Scientist: The target is Gar1, a component of the H/ACA RNA-protein complex from Methanobrevibacter, possibly just one domain of it: MSMNYLGTVLHISNSGKLIARSNTTPPSGAFIYNNDKNKVGKIANVFGPTKKPFIAINLFKSVDKNSFLSADDLYVSLNSQKRKRRGQHGKKKKKKN

The starting nanobody, numbered straight along its chain, is: QVQLVESGGGLVQPGGSLRLSCVASGFIVSDHNMNWFRQAPGKEREFVAGVAGKDDSTYYADSVKGRFTVSRDDAKNTVYLQMNSLKPEDTGVYYCKRFDKETRTYLWGQGTQVTVSS

Structure prediction before any mutation:
Amino acid sequence: MSMNYLGTVLHISNSGKLIARSNTTPPSGAFIYNNDKNKVGKIANVFGPTKKPFIAINLFKSVDKNSFLSADDLYVSLNSQKRKRRGQHGKKKKKKN
Amino acid sequence: QVQLVESGGGLVQPGGSLRLSCVASGFIVSDHNMNWFRQAPGKEREFVAGVAGKDDSTYYADSVKGRFTVSRDDAKNTVYLQMNSLKPEDTGVYYCKRFDKETRTYLWGQGTQVTVSS
């Protein structure tokens, strides 16, 4: 599995999403990992400046949102999920309409 | 008793190379994610490169990919940052950072100054 550095935790939003700051725009729906290399959630939204985006992350129900500290490092898996979704949903990629 | 000590910084001309070392005491580096950060004057500390514990995966900021290489020497309990093709924009204090998953705390070194200038 190929991982890359995503950025650092800023805070938990009022809706319970993990908010991070990054120097890159990650793929939508990419899985997010903590320092233990455990999956903690998926990217929900990317917003703000293109060069330094804010990343909203939907945490899995099993993940304790209070276990995150400000400035915690987060990592992202870049390639396998995008290829899976394209393969499984690729029938619609050939839109003639 | 637990500490990280960076060394290897200095003054170098653009296009030059430096190798930074981060020597760990009081723990085994291969058990931890070890990251390099840098901070230029007047800027926020930013991620540079890192190596994952156990599986040895490496990862890099876009600004240094192809120029910098992170590595680990377990026998010396040391993490290295090989910096090639240095640019003035690489100037800053370089820190290594460890996450301790048992205590859920971070450890930083004191930093080593890198200056890239003619």

Colleague: Every structure and binding effect we discuss is predicted by computation, not measured.

Scientist: What does the first step, tyrosine 106 to asparagine in the binder's CDR3, do?

Colleague: Tyr106 hydrogen-bonds to the target's Asn35, Asp72 and Asp73 backbone, and rests against Asp72. The variant is predicted to bind worse, with no reliable placement on the target. Asparagine is polar, but probably too short to do the same job.

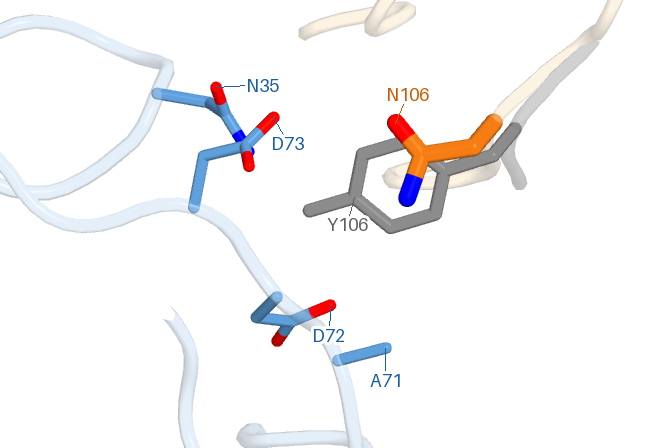
Tyrosine 106 to asparagine near target Asn35, Ala71, Asp72 and Asp73, with the old side chain gray, the new one orange and target residues blue. Here and below, any dashes link polar atoms that lie close in one sampled model; some don't hold up in repeat predictions, and the text doesn't count them.

Scientist: And tyrosine 106 to alanine?

Colleague: Starting from those same contacts, this substitution is disfavored by the calculation. No convincing complex emerges, presumably because a methyl group supplies neither the ring's surface nor a hydrogen bond.

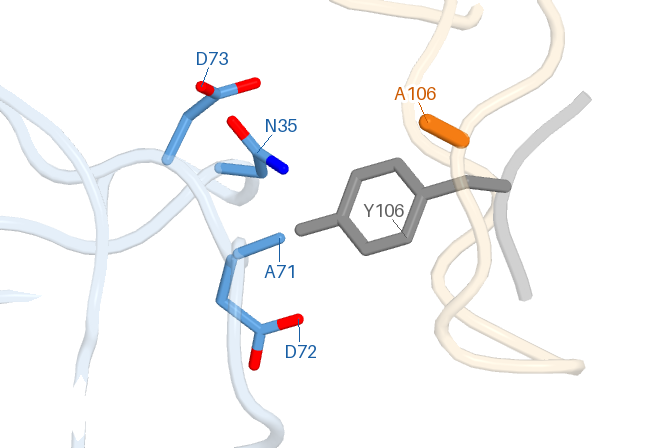
Tyrosine 106 to alanine, with target Asn35, Ala71, Asp72 and Asp73.

Scientist: How about tyrosine 106 to phenylalanine?

Colleague: That keeps the ring that lay against target Asp72 and removes the hydroxyl. It is predicted to bind worse, and its position is uncertain. This polar patch seems to need the hydroxyl as well, so the starting design remains the parent sequence.

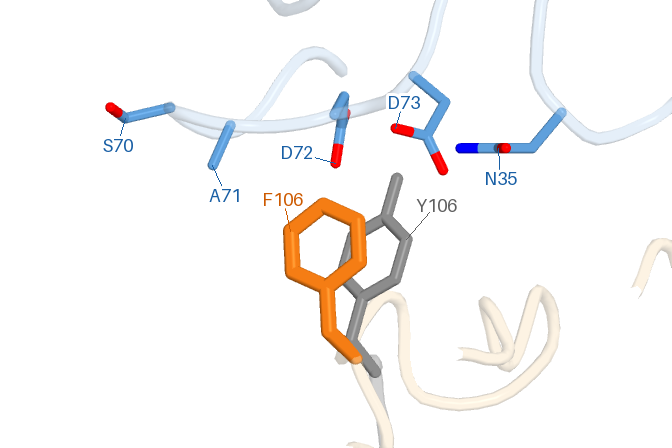
Tyrosine 106 to phenylalanine, with target Asn35 and Ser70 through Asp73.

Scientist: What happens with asparagine 33 to serine, in CDR1?

Colleague: Asn33 hydrogen-bonds to the backbone of target Asn35. The substitution is favored by the calculation and enters the parent sequence. Ser33 only grazes target Asn35 and Asp36, but the binder repositions. Its own Asn35 trades a hydrogen bond with target Asp73 for one with Lys37, while framework Phe37 and Phe47 gain contact with target Tyr5 and Tyr75, respectively. Binder Asp55 loses its salt bridge to Lys37, and Tyr59 leaves target Asn4. Any benefit likely comes from this rearrangement.

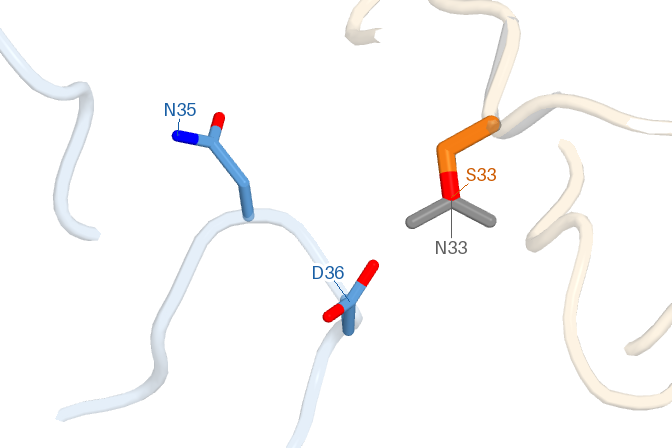
Asparagine 33 to serine, with target Asn35 and Asp36.

Scientist: Suppose we combine serine 33 to asparagine with arginine 104 to glycine.

Colleague: Ser33 makes only that light contact. Arg104, in CDR3, forms a salt bridge with target Asp72, lies against Leu69 and hydrogen-bonds to the Ser67 backbone. The pair is predicted to bind far worse, without a dependable binding mode. Stripping away the arginine side chain is a plausible cause, but the substitutions come together.

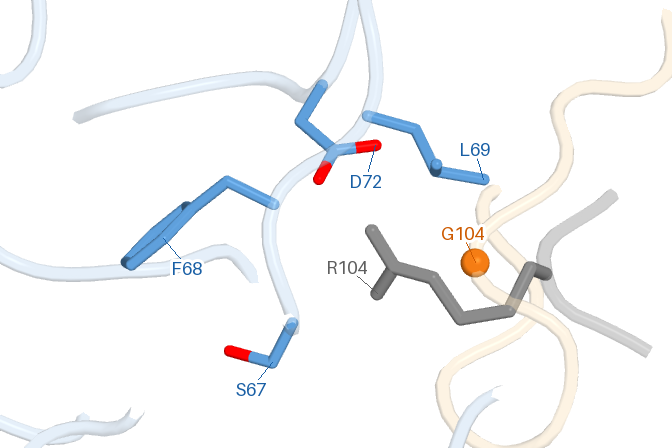
Arginine 104 to glycine, with target Ser67, Phe68, Leu69 and Asp72.

Scientist: What about lysine 54 to tyrosine, in CDR2?

Colleague: Lys54 hydrogen-bonds to target Asn38 and the Lys37 backbone. Tyrosine is strongly disfavored by the calculation, and the binder has no clear placement. A large, rigid ring may fit poorly beside this target loop.

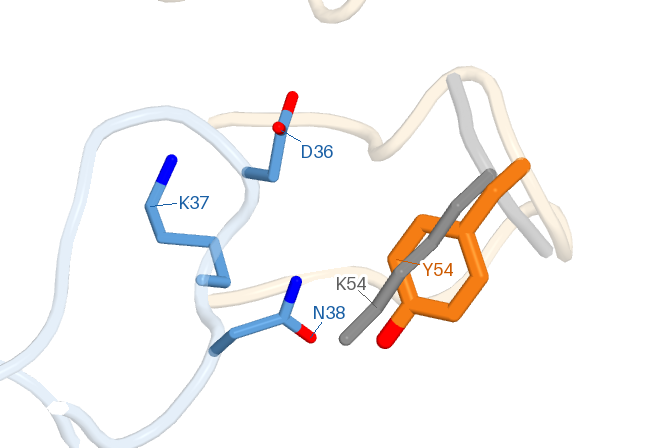
Lysine 54 to tyrosine, with target Asp36, Lys37 and Asn38.

Scientist: Take asparagine 35 to histidine together with threonine 58 to serine.

Colleague: The binder's Asn35, in CDR1, hydrogen-bonds to target Lys37, and Thr58, in CDR2, makes a backbone-to-backbone hydrogen bond with target Met1. This variant is predicted to bind much worse, and no trustworthy complex forms. Serine could keep a backbone bond, so the bulkier histidine is my suspect, though neither is tested alone.

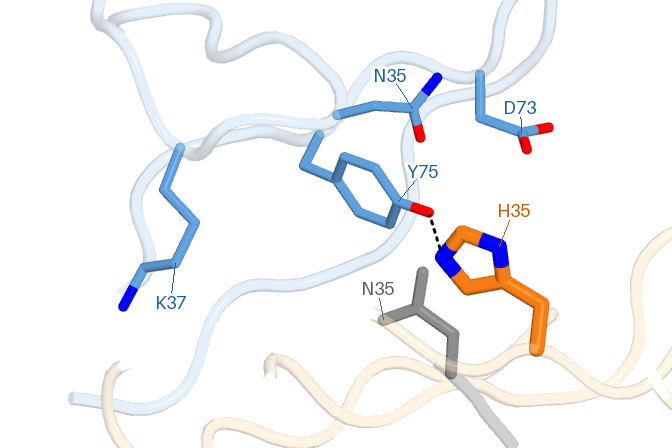
Asparagine 35 to histidine, with target Asn35, Lys37, Asp73 and Tyr75.

Scientist: And lysine 97 to leucine with lysine 101 to arginine, both in CDR3?

Colleague: Lys97 forms a salt bridge with target Asp73, while Lys101 just brushes Asp36. The combination is heavily disfavored by the calculation, leaving the binding geometry unresolved. Leucine cannot pair with a carboxylate, which may explain it, whereas arginine preserves the charge at 101.

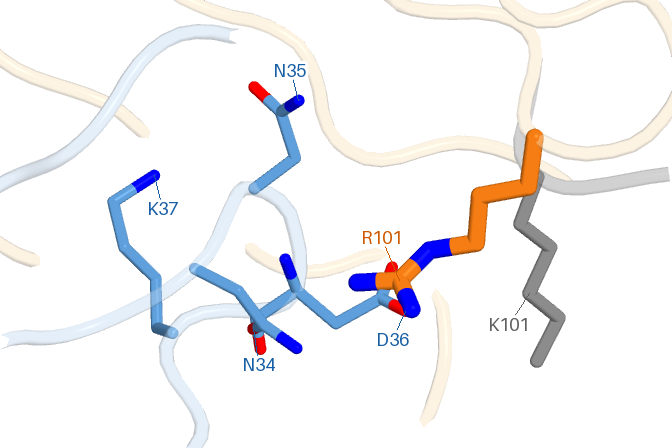
Lysine 101 to arginine, with target Asn34, Asn35, Asp36 and Lys37.

Scientist: What if lysine 101 to arginine comes with alanine 52 to phenylalanine?

Colleague: Ala52, in CDR2, scarcely reaches target Asp36 and Lys37, and Lys101 is just as marginal at Asp36. This pair is predicted to bind better and becomes the parent sequence. Phe52 nestles against target Met3, Asn35, Lys37 and Tyr75, and Arg101 makes a salt bridge with Asp36. The binder shifts, bringing its Lys54 and Asp55 against Lys37 and returning its Asn35 from Lys37 to Asp73. Its Phe47 leaves Tyr75, and Thr58 leaves Met1. Filling spare room and pairing charges could both help, but I can't divide the credit.

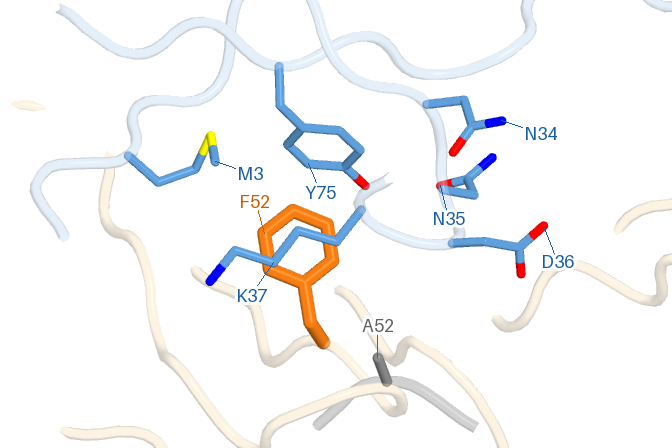
Alanine 52 to phenylalanine, with target Met3, Asn34 through Lys37, and Tyr75.

Scientist: How does lysine 54 to tyrosine fare in this parent sequence?

Colleague: Lys54 now lies along target Lys37, besides bonding to its backbone and to Asn38. The variant is predicted to bind worse. Tyr54 finds no lasting contact, so it apparently gives up the lysine's interactions and replaces them with nothing.

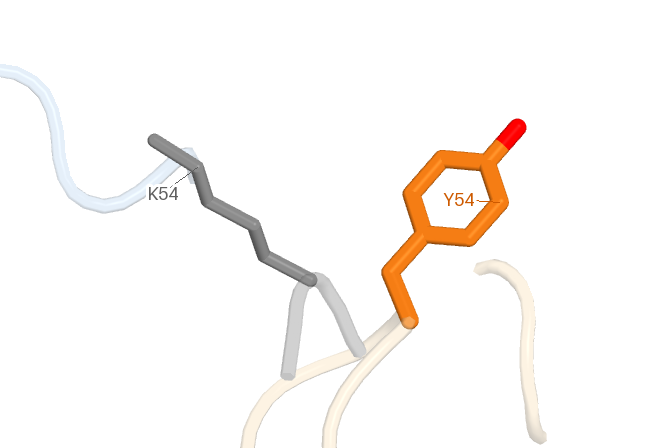
Lysine 54 to tyrosine, with no target residue near enough to be drawn.

Scientist: What does serine 57 to arginine do in CDR2?

Colleague: Ser57 hydrogen-bonds to target Lys37. The substitution is strongly disfavored by the calculation. Arg57 reaches target Met1 but puts its positive charge close to Lys37. The binder moves and its Lys54 loses hold of Lys37 and Asn38, although Arg104 gains a salt bridge with target Asp72. Charge repulsion is the likely problem.

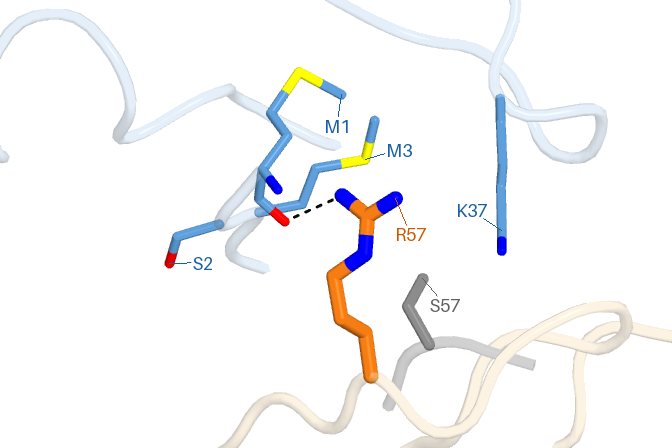
Serine 57 to arginine, with target Met1, Ser2, Met3 and Lys37.

Scientist: And tyrosine 106 to aspartate?

Colleague: Here Tyr106 rests on target Ala71 and Asp72, hydrogen-bonding to Asp72 and the Asp73 backbone. With aspartate, the design is predicted to bind far worse and cannot be placed with confidence. It loses the ring and hydroxyl, and the new negative charge is probably repelled by those target aspartates.

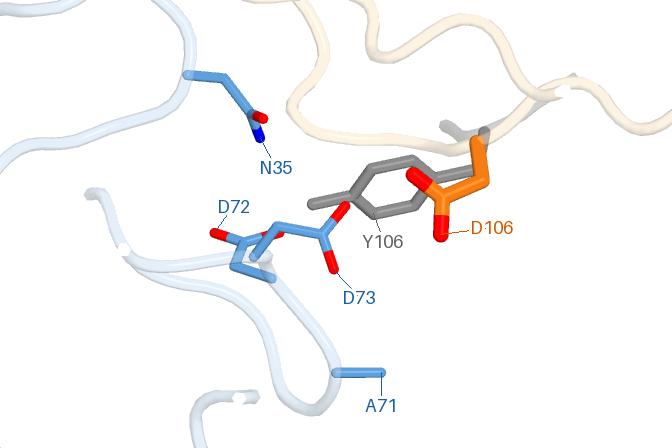
Tyrosine 106 to aspartate, with target Asn35, Ala71, Asp72 and Asp73.

Scientist: What about serine 33 to asparagine by itself?

Colleague: In the current parent sequence, Ser33 hydrogen-bonds to the backbone of target Asn35. The reversal is favored by the calculation and is carried forward. Asn33 bonds to both the backbone and side chain of that residue. Binder Arg104 gains a salt bridge with target Asp36, and Lys54 switches from the Lys37 backbone to that of Asp36, while the binder's Asn35 loses its bonds to Asp73 and Tyr75. Serine was preferred before Phe52 and Arg101 arrived, so the best choice here seems to depend on how the binder sits.

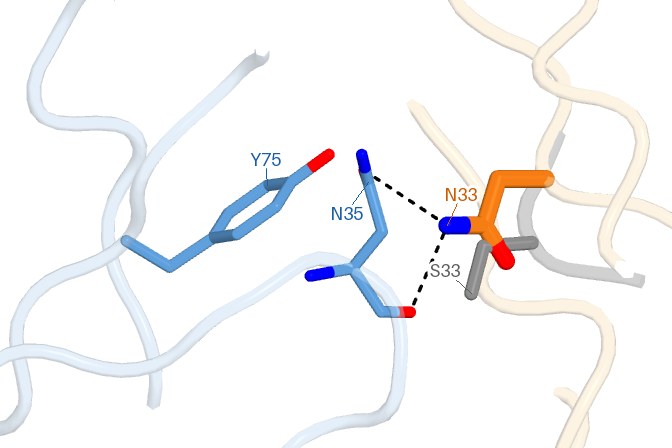
Serine 33 to asparagine, with target Asn35 and Tyr75.

Scientist: Consider aspartate 31 to serine with tyrosine 106 to proline.

Colleague: Asp31, in CDR1, has no stable target contact. Tyr106 lies against target Asp72 and bonds to it, Asn35 and the Asp73 backbone. Together the substitutions are predicted to bind worse. Ser31 stays unengaged, and Pro106 touches only target Ala71. As the binder shifts, its Phe99 moves from Asn35 to Ala71 and Asp72, Asn33 bonds to Tyr75, and Arg104 loses Asp36. Given the other results at 106, losing tyrosine probably matters most.

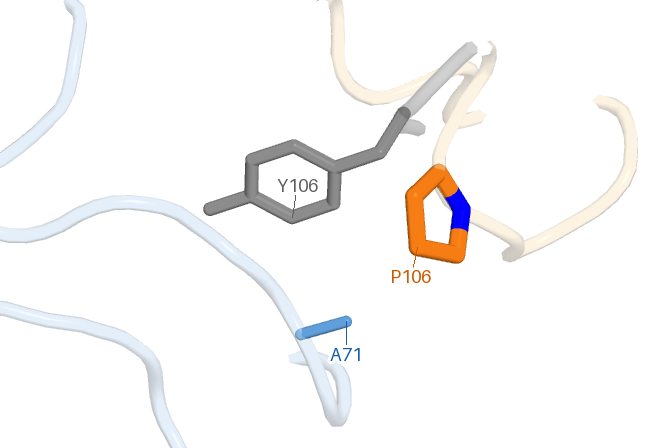
Tyrosine 106 to proline, with target Ala71.

Scientist: How about lysine 54 to isoleucine with aspartate 56 to serine?

Colleague: Lys54 bonds to the backbone of target Asp36, while its CDR2 neighbor Asp56 makes no persistent contact. The variant is predicted to bind about as well as the parent sequence, which stays. Ile54 leans on target Lys37, Ser56 remains free, and the binder's Asn35 regains its bond to Tyr75. Nonpolar contact with the lysine's carbon chain may offset the lost hydrogen bond.

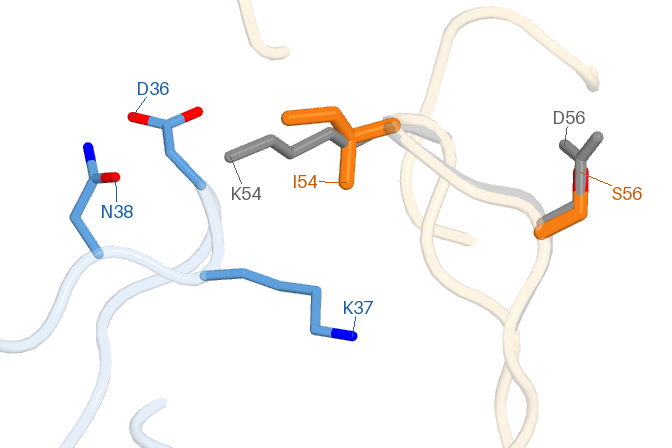
Lysine 54 to isoleucine and aspartate 56 to serine, with target Asp36, Lys37 and Asn38.

Scientist: What of aspartate 55 to glutamate with arginine 104 to tyrosine?

Colleague: Asp55, in CDR2, sits against target Lys37 and forms a salt bridge with it, while Arg104 pairs with target Asp36. This combination is sharply disfavored by the calculation. Glu55 keeps the salt bridge without the close fit, and Tyr104 hardly meets Asp36. The binder shifts, breaking the hydrogen bonds of its Lys54 and Ser57. Either the extra length at 55 or the lost charge at 104 could be responsible.

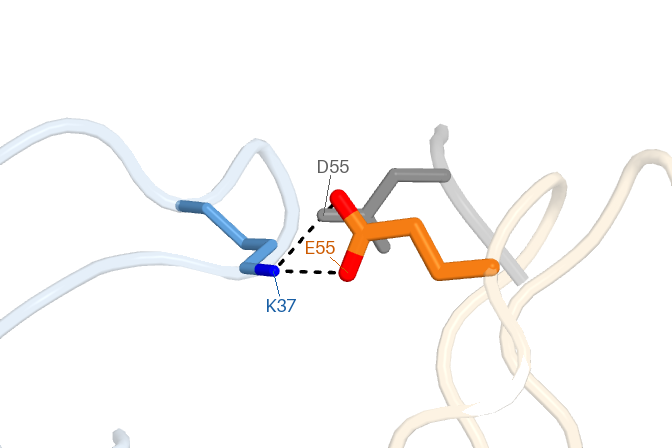
Aspartate 55 to glutamate, with target Lys37.

Scientist: And glycine 53 to alanine with lysine 54 to isoleucine?

Colleague: Gly53, in CDR2, has no regular target contact, and Lys54 bonds to the target's Asp36 backbone. The pair is neither favored nor disfavored by the calculation, so the parent sequence stands. Ala53 stays out of contact and Ile54 again lies against target Lys37, suggesting an even exchange.

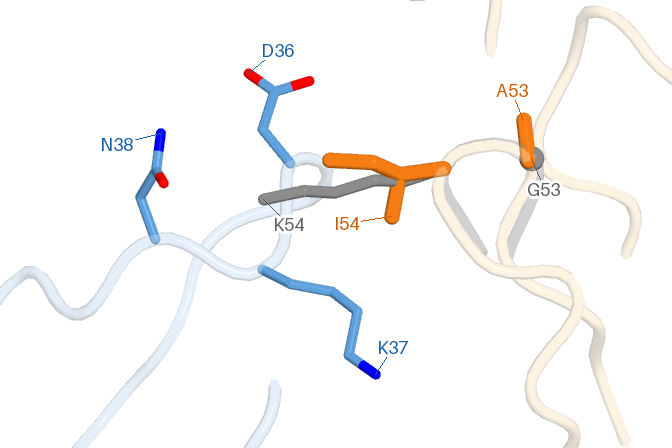
Lysine 54 to isoleucine and glycine 53 to alanine, with target Asp36, Lys37 and Asn38.

Scientist: Which design is best overall?

Colleague: The one carrying alanine 52 to phenylalanine and lysine 101 to arginine, with Asn33 restored. It is predicted to bind far better than the start, with a confidently modelled interface: QVQLVESGGGLVQPGGSLRLSCVASGFIVSDHNMNWFRQAPGKEREFVAGVFGKDDSTYYADSVKGRFTVSRDDAKNTVYLQMNSLKPEDTGVYYCKRFDRETRTYLWGQGTQVTVSS

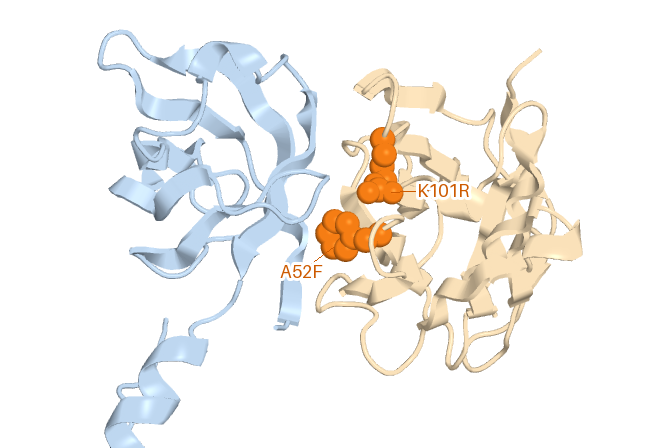
The whole final complex, with the target pale blue, the binder pale orange and side chains that differ from the start as orange spheres.

Scientist: So what does this target want from a binder?

Colleague: The predictions favor tyrosine at binder position 106, offering both ring and hydroxyl to the patch around target Asn35, Asp72 and Asp73. They favor positive partners for the target's aspartates, with Lys97 at Asp73 and Arg104 at Asp36, although those residues were only replaced in paired substitutions. Arg101 arrives with an improvement but holds no steady contact in the final model.

Aromatic binder residues supply the packing: Phe52 against target Met3, Lys37 and Tyr75, Phe37 and Phe47 against Tyr5, Tyr59 against Tyr75, and Phe99 against Asn35. Target Lys37 suits short acidic or polar partners, namely Asp55 and Ser57. With Phe52 and Arg101 present, asparagine is preferred at 33, and framework Glu44 pairs with target Lys52. Position 54 appears to accept lysine or isoleucine.

The predictions argue against replacing Tyr106, especially with an acid, against tyrosine at 54, and against a positive charge at 57, next to target Lys37.